# Tuning a minibinder against a coelacanth Ig-like protein

The target is an Ig-like domain-containing protein from *Latimeria chalumnae*.

Target sequence (possibly a single domain): FSPEKIQGDTVFQQDSILTVKEKEDVKLHCNFTTADLSPYLFWYQQYPGDSLKYILRKNKNGIDDKATGFNRFDAQLERDNTIILKIESVEVKDAAVYYCALSRT

Starting minibinder: MSEIKLKQVPNVPDPLPLDASEEDKKEFEEEAKKIFEEAEKFKKENPDYDVDAYIEFVYDENNKPIALVIIVKIEKKEEQ

Folding the sequences together gives this model.
């Protein structure tokens, strides 16, 4: 039992918290399951009490689109159906909630 | 040097662009209903957890809405 989009073969998934030192790099991982040969994957950012903001969209051919103001952000799609959001040289303003999403195409 | 905390929410279901076709909108609605039903089932079977499922707008850098997403949040309840 689980919602269709929950990954990791568990009925239950909790939010996770990562702690990094300022100026270090961080990688956020999102594992997904899809029958799509060329899925689009999205990352969003949300500050407390604020709306979800689009960061980027990626498929296996590269980053297809990235919002202005996210120059330190990049994404990498792995063969094991994992997308990684990479944040280079983390700043205090990067403290937020990050969401990943899968879209069929 | 400061320590910075980032929170990650697990995989969020399929976004719907606001300019999507009527067929895609219907598919999104059907997917949302299924997810809400599964979330309610999980909530009933796991009373120690807060489960919330809802639809939310995603915005671009100019605060313009561009898509809808289905959010499922699952957290263990805090005891009094």

All structures and outcomes here are computed predictions, untested in the laboratory.

## The binder's helix and first strand

Consider K34E, which reverses the charge of helical Lys34, a residue with no steady target contact. Predicted affinity is about level with the starting design, which remains the running best. Glu34 also finds no lasting partner, which probably explains the tolerance.

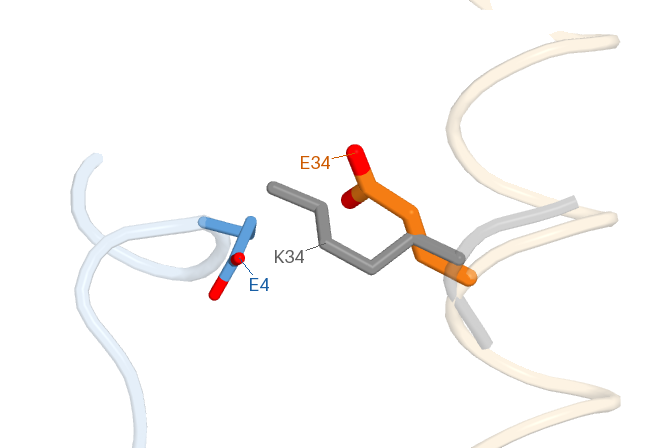
K34E near target Glu4, with the old side chain gray, the new one orange and target residues blue. Throughout, dashed lines are the polar contacts of just the one model drawn; the text goes by what most predictions agree on, which may be fewer bonds.

L6V shortens Leu6, a first-strand residue that makes a backbone hydrogen bond with target Leu18 and packs against target Tyr98. The change decreases predicted affinity, and the variant cannot be placed confidently on the target. Valine may be too short to fill this hydrophobic site.

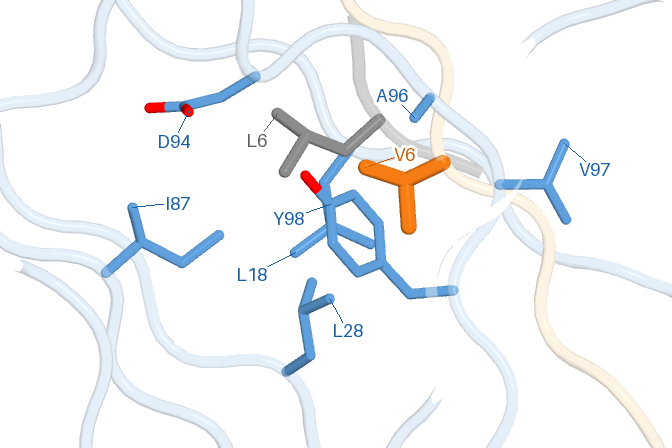
L6V overlaid on the earlier pose, with target Leu18, Leu28 and Tyr98.

K7G removes the side chain of Lys7, which forms a salt bridge with target Asp15 and touches Ile17 and Val97, while its backbone pairs with Ala96 and Tyr98. The result is a looser predicted binder, with no reliable pose. Glycine gives up both charge and packing, and may make the strand too flexible.

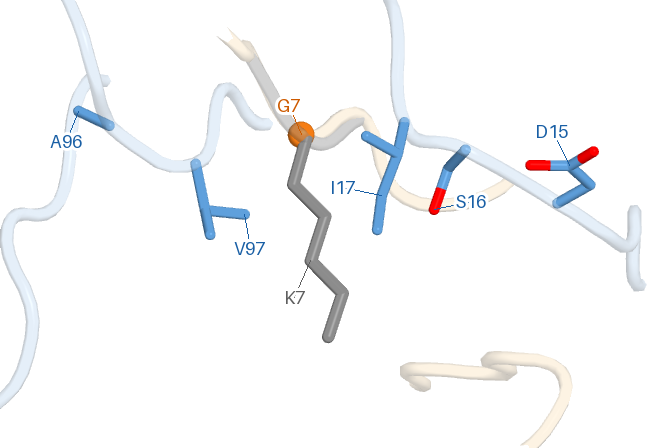
K7G with target Asp15, Ile17 and Val97.

L6K puts a charge where Leu6 meets target Leu18 and Tyr98. In this model, it leaves the binder far worse at binding, and its placement is uncertain. Burying a charge is probably costlier than shortening the side chain, and both results suggest a need for leucine's nonpolar bulk.

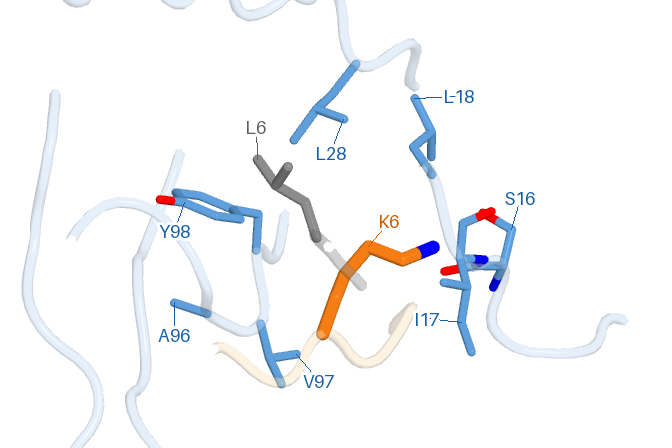
L6K overlaid on the earlier pose, with target Leu18, Leu28 and Tyr98.

## The loop after the first strand, and the helix

N11I replaces the loop residue Asn11, which rests against target Cys30 and Cys100. The modeled complex suggests little change in binding, so Asn11 stays. Ile11 keeps both contacts and reaches target Ala101 and Leu102, but the extra contact brings no evident gain.

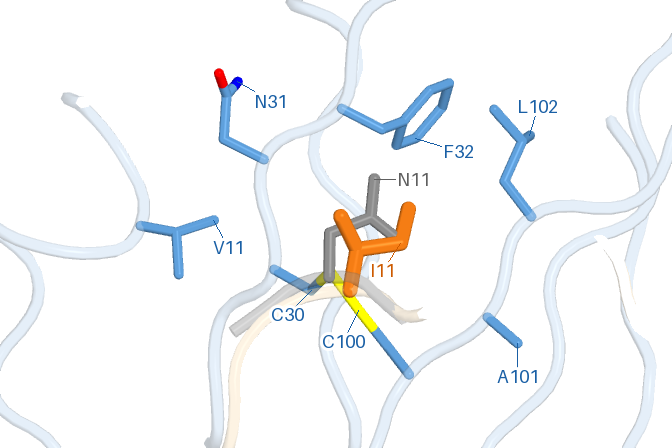
N11I with target Cys30, Cys100, Ala101 and Leu102.

Consider E45D, which shortens Glu45, a helix residue without a consistent target partner. Predicted affinity is neither clearly raised nor lowered, and the running best stands. Asp45 keeps the charge and likewise stays clear of the target.

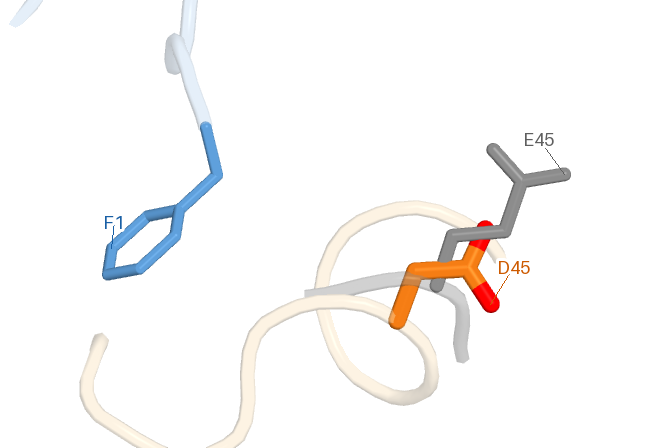
E45D near target Phe1.

V12A trims Val12, a loop residue that touches target Ala101 and shares a backbone hydrogen bond with Cys100. The change barely alters predicted affinity and is not kept. Ala12 preserves both interactions, suggesting that the backbone matters more here than side-chain size.

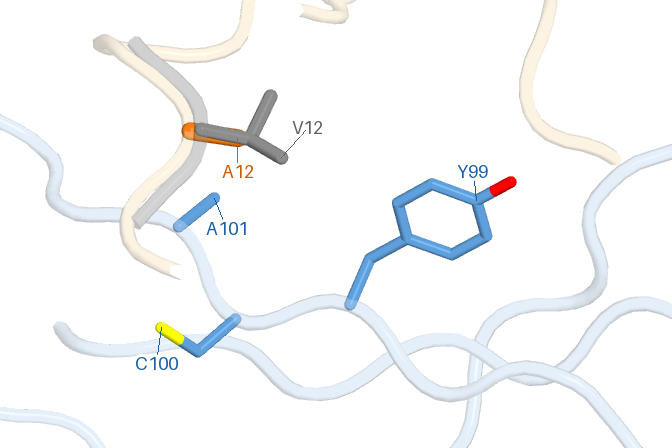
V12A with target Tyr99, Cys100 and Ala101.

## The third and fourth strands and their connecting loop

The next trial evaluates I66A, where Ile66 of the fourth strand lies against target Tyr54. The variant is predicted to bind more loosely than the running best and has no dependable pose. Alanine probably covers too little of the aromatic ring.

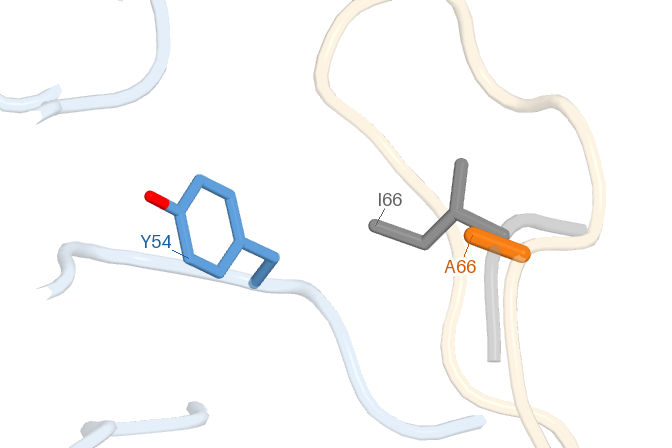
I66A with target Tyr54.

E61S alters Glu61, a loop residue that touches target Ala67 and Thr68 and hydrogen-bonds to the latter. In this model, binding is no better or worse, and Glu61 stays. Ser61 only packs against Thr68, so the lost hydrogen bond seems dispensable.

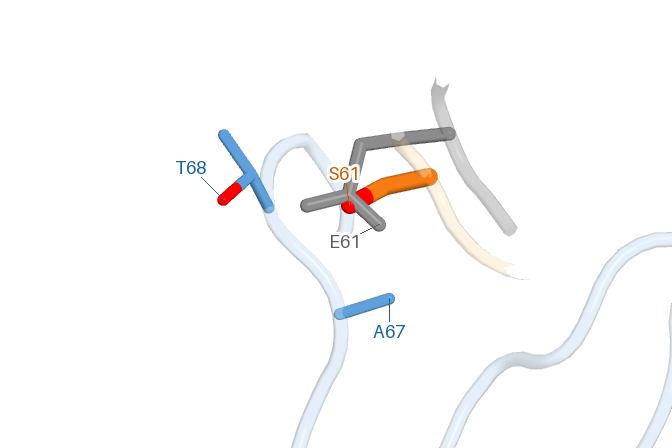
E61S with target Ala67 and Thr68.

K73A shortens Lys73, a fourth-strand residue that only grazes target Tyr99. The modeled complex suggests tighter binding, and this becomes the running best. Ala73 just brushes target Asp15, while binder Tyr49 gains contact with target Gln14, and binder Ile74 with Gln13 and Gln14. Removing a long side chain may let this region settle, although Ile74 gains the same contacts in K34E without benefit.

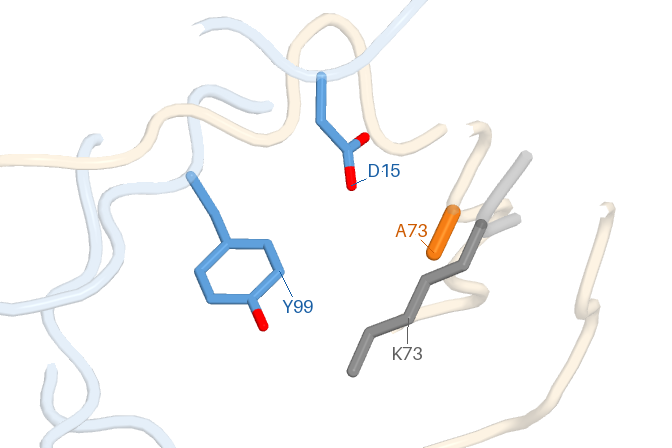
K73A with target Asp15 and Tyr99.

Consider I71E, on the same strand, where Ile71 packs against target Leu52 and Tyr99. Relative to the running best, predicted affinity is greatly lowered, and no trustworthy pose emerges. A carboxylate is probably hard to accommodate against these largely nonpolar side chains.

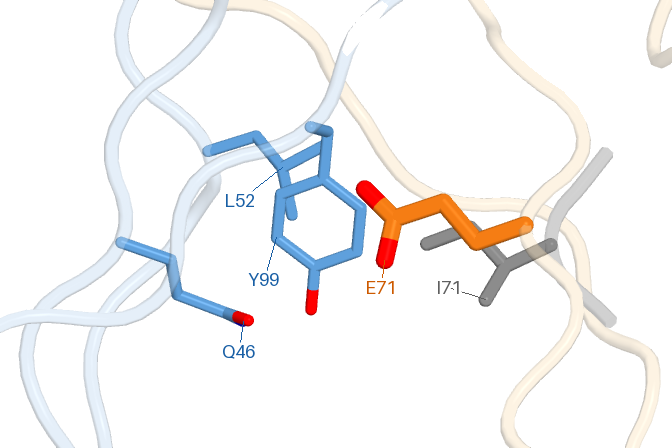
I71E overlaid on the earlier pose, with target Gln46, Leu52 and Tyr99.

## The first and second strands

K7L substitutes for Lys7, which in the running best touches target Val97 and forms a salt bridge with Asp15. The change sharply decreases predicted affinity and leaves the binding geometry uncertain. Nonpolar bulk apparently cannot stand in for the charge, though why leucine fares worse than glycine is unclear.

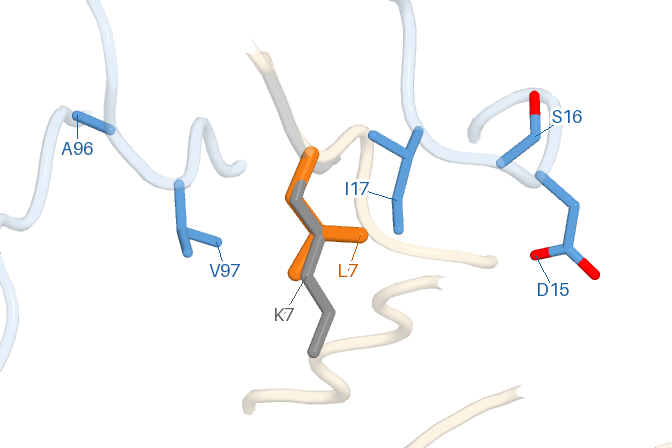
K7L with target Asp15, Ile17 and Val97.

K7Y tests an aromatic ring in place of that same lysine beside target Asp15 and Val97. The result is a looser predicted binder than the running best. Tyr7 retains the backbone bonds to target Ala96 and Tyr98 and packs against Ile17 and Val97, but loses Asp15. Glycine, leucine and tyrosine all lack the positive charge, which points to the salt bridge as a shared cause.

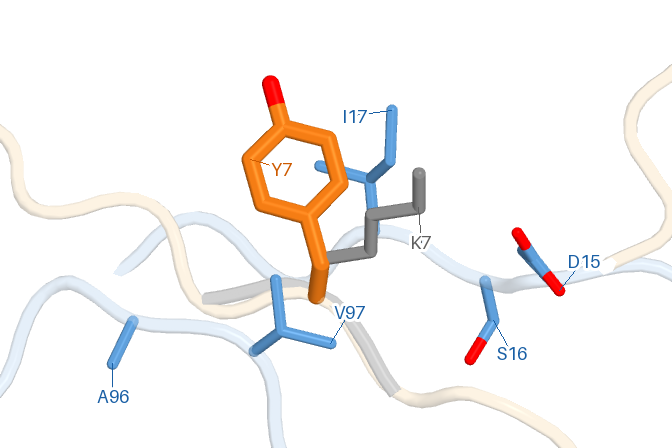
K7Y with target Asp15, Ile17 and Val97.

Q8V changes Gln8 in the first strand, which pairs with the backbone of target Ser16, hydrogen-bonds to the backbone of His29 and touches Trp43. In this model, it leaves the binder better at binding, so it joins K73A in the running best. Val8 loses the His29 bond but keeps Ser16 and Trp43 and adds target Leu28. A nonpolar, strand-favoring residue probably suits these hydrophobic neighbors. New contacts between the binder's helix and target Gln7 may also help.

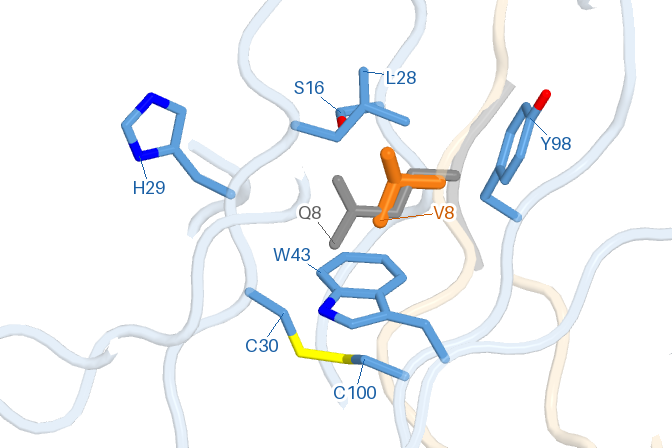
Q8V with target Ser16, Leu28, His29 and Trp43.

P15V replaces Pro15 in the second strand, which sits against target Phe42, Ala101 and Ser103. The modeled complex suggests much tighter binding, and the mutation is carried forward. Val15 only skims those residues and target Tyr44 and Leu102. Elsewhere, binder Ile35 gains target Thr10, but several other contacts disappear, so contacts alone do not explain the gain. Valine restores the backbone NH that proline lacks and may relieve strain.

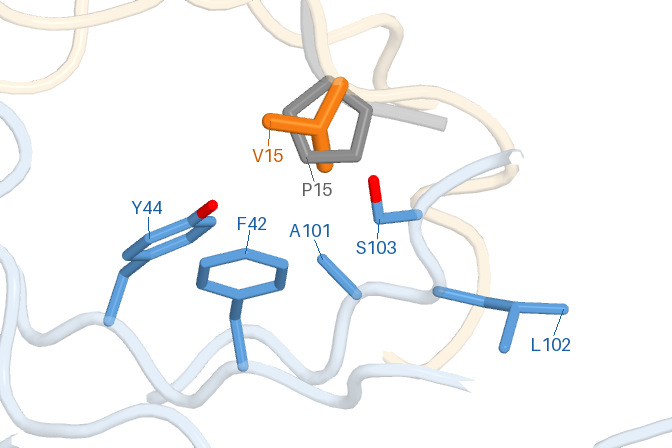
P15V with target Phe42, Tyr44, Ala101, Leu102 and Ser103.

## The fourth strand beside target Phe12 and Asp15

Consider E75L, which replaces Glu75, a residue touching the like-charged target Asp15. Relative to the running best, predicted affinity is lowered. Leu75 hardly reaches Asp15, and binder Ile35 loses target Thr10. Removing the apparent repulsion is not enough, perhaps because leucine is a poor match for this polar site.

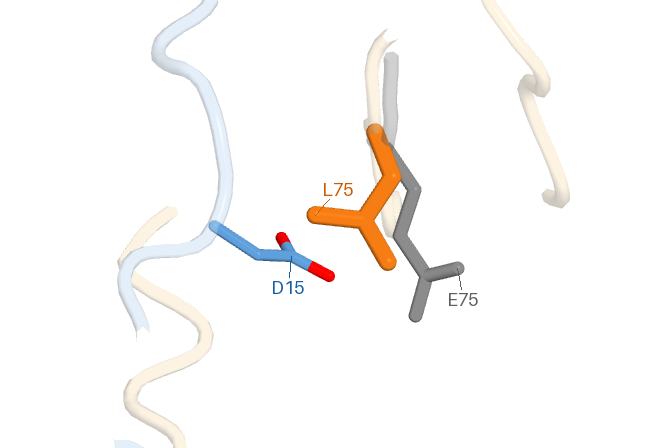
E75L with target Asp15.

V72L lengthens Val72, which packs against target Phe12. The change decreases predicted affinity. Leu72 still meets Phe12, but binder Ala39 no longer does, and binder Tyr49 loses target Gln14. Despite new contacts elsewhere, the larger side chain may disturb the fit around the ring.

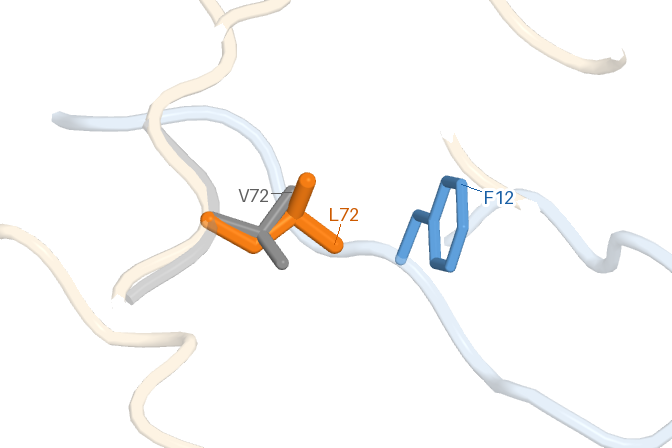
V72L with target Phe12.

## The whole interface

The best design overall carries Q8V/P15V/K73A. It has a confidently modeled interface and is predicted to bind far better than the starting design.

Final sequence: MSEIKLKVVPNVPDVLPLDASEEDKKEFEEEAKKIFEEAEKFKKENPDYDVDAYIEFVYDENNKPIALVIIVAIEKKEEQ

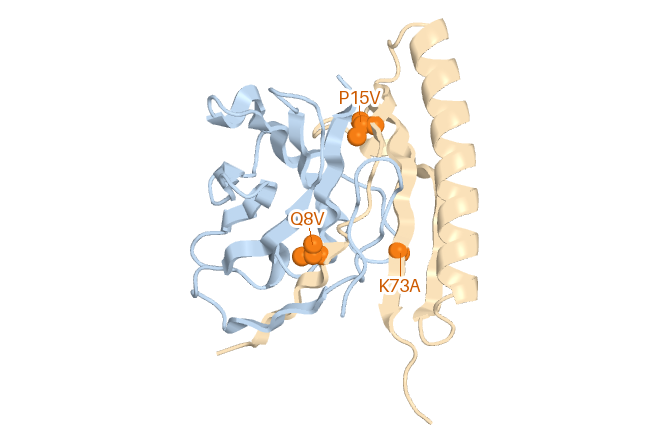
The final complex, with the target pale blue, the binder pale orange and side chains that differ from the start as orange spheres.

The predictions favor a first strand that pairs with the target's backbone on both sides, along Ser16 to Val20 and Ala96 to Cys100. On that binder strand, they favor leucine at position 6 against target Leu28 and Tyr98, lysine at 7 for target Asp15, and valine at 8 against target Leu28 and Trp43.

On the fourth strand, they favor substantial nonpolar side chains at binder positions 66 and 71, covering target Tyr54 and Tyr99, compact valine at 72 beside target Phe12, and alanine over lysine at 73. Valine over proline at binder position 15 gives the largest predicted gain. Binder positions 11, 12, 34, 45 and 61 tolerate the substitutions tried.

The models argue against putting a charge at binder position 6 or 71, shrinking 6 or 66, removing the charge at 7, and placing leucine at 72 or 75.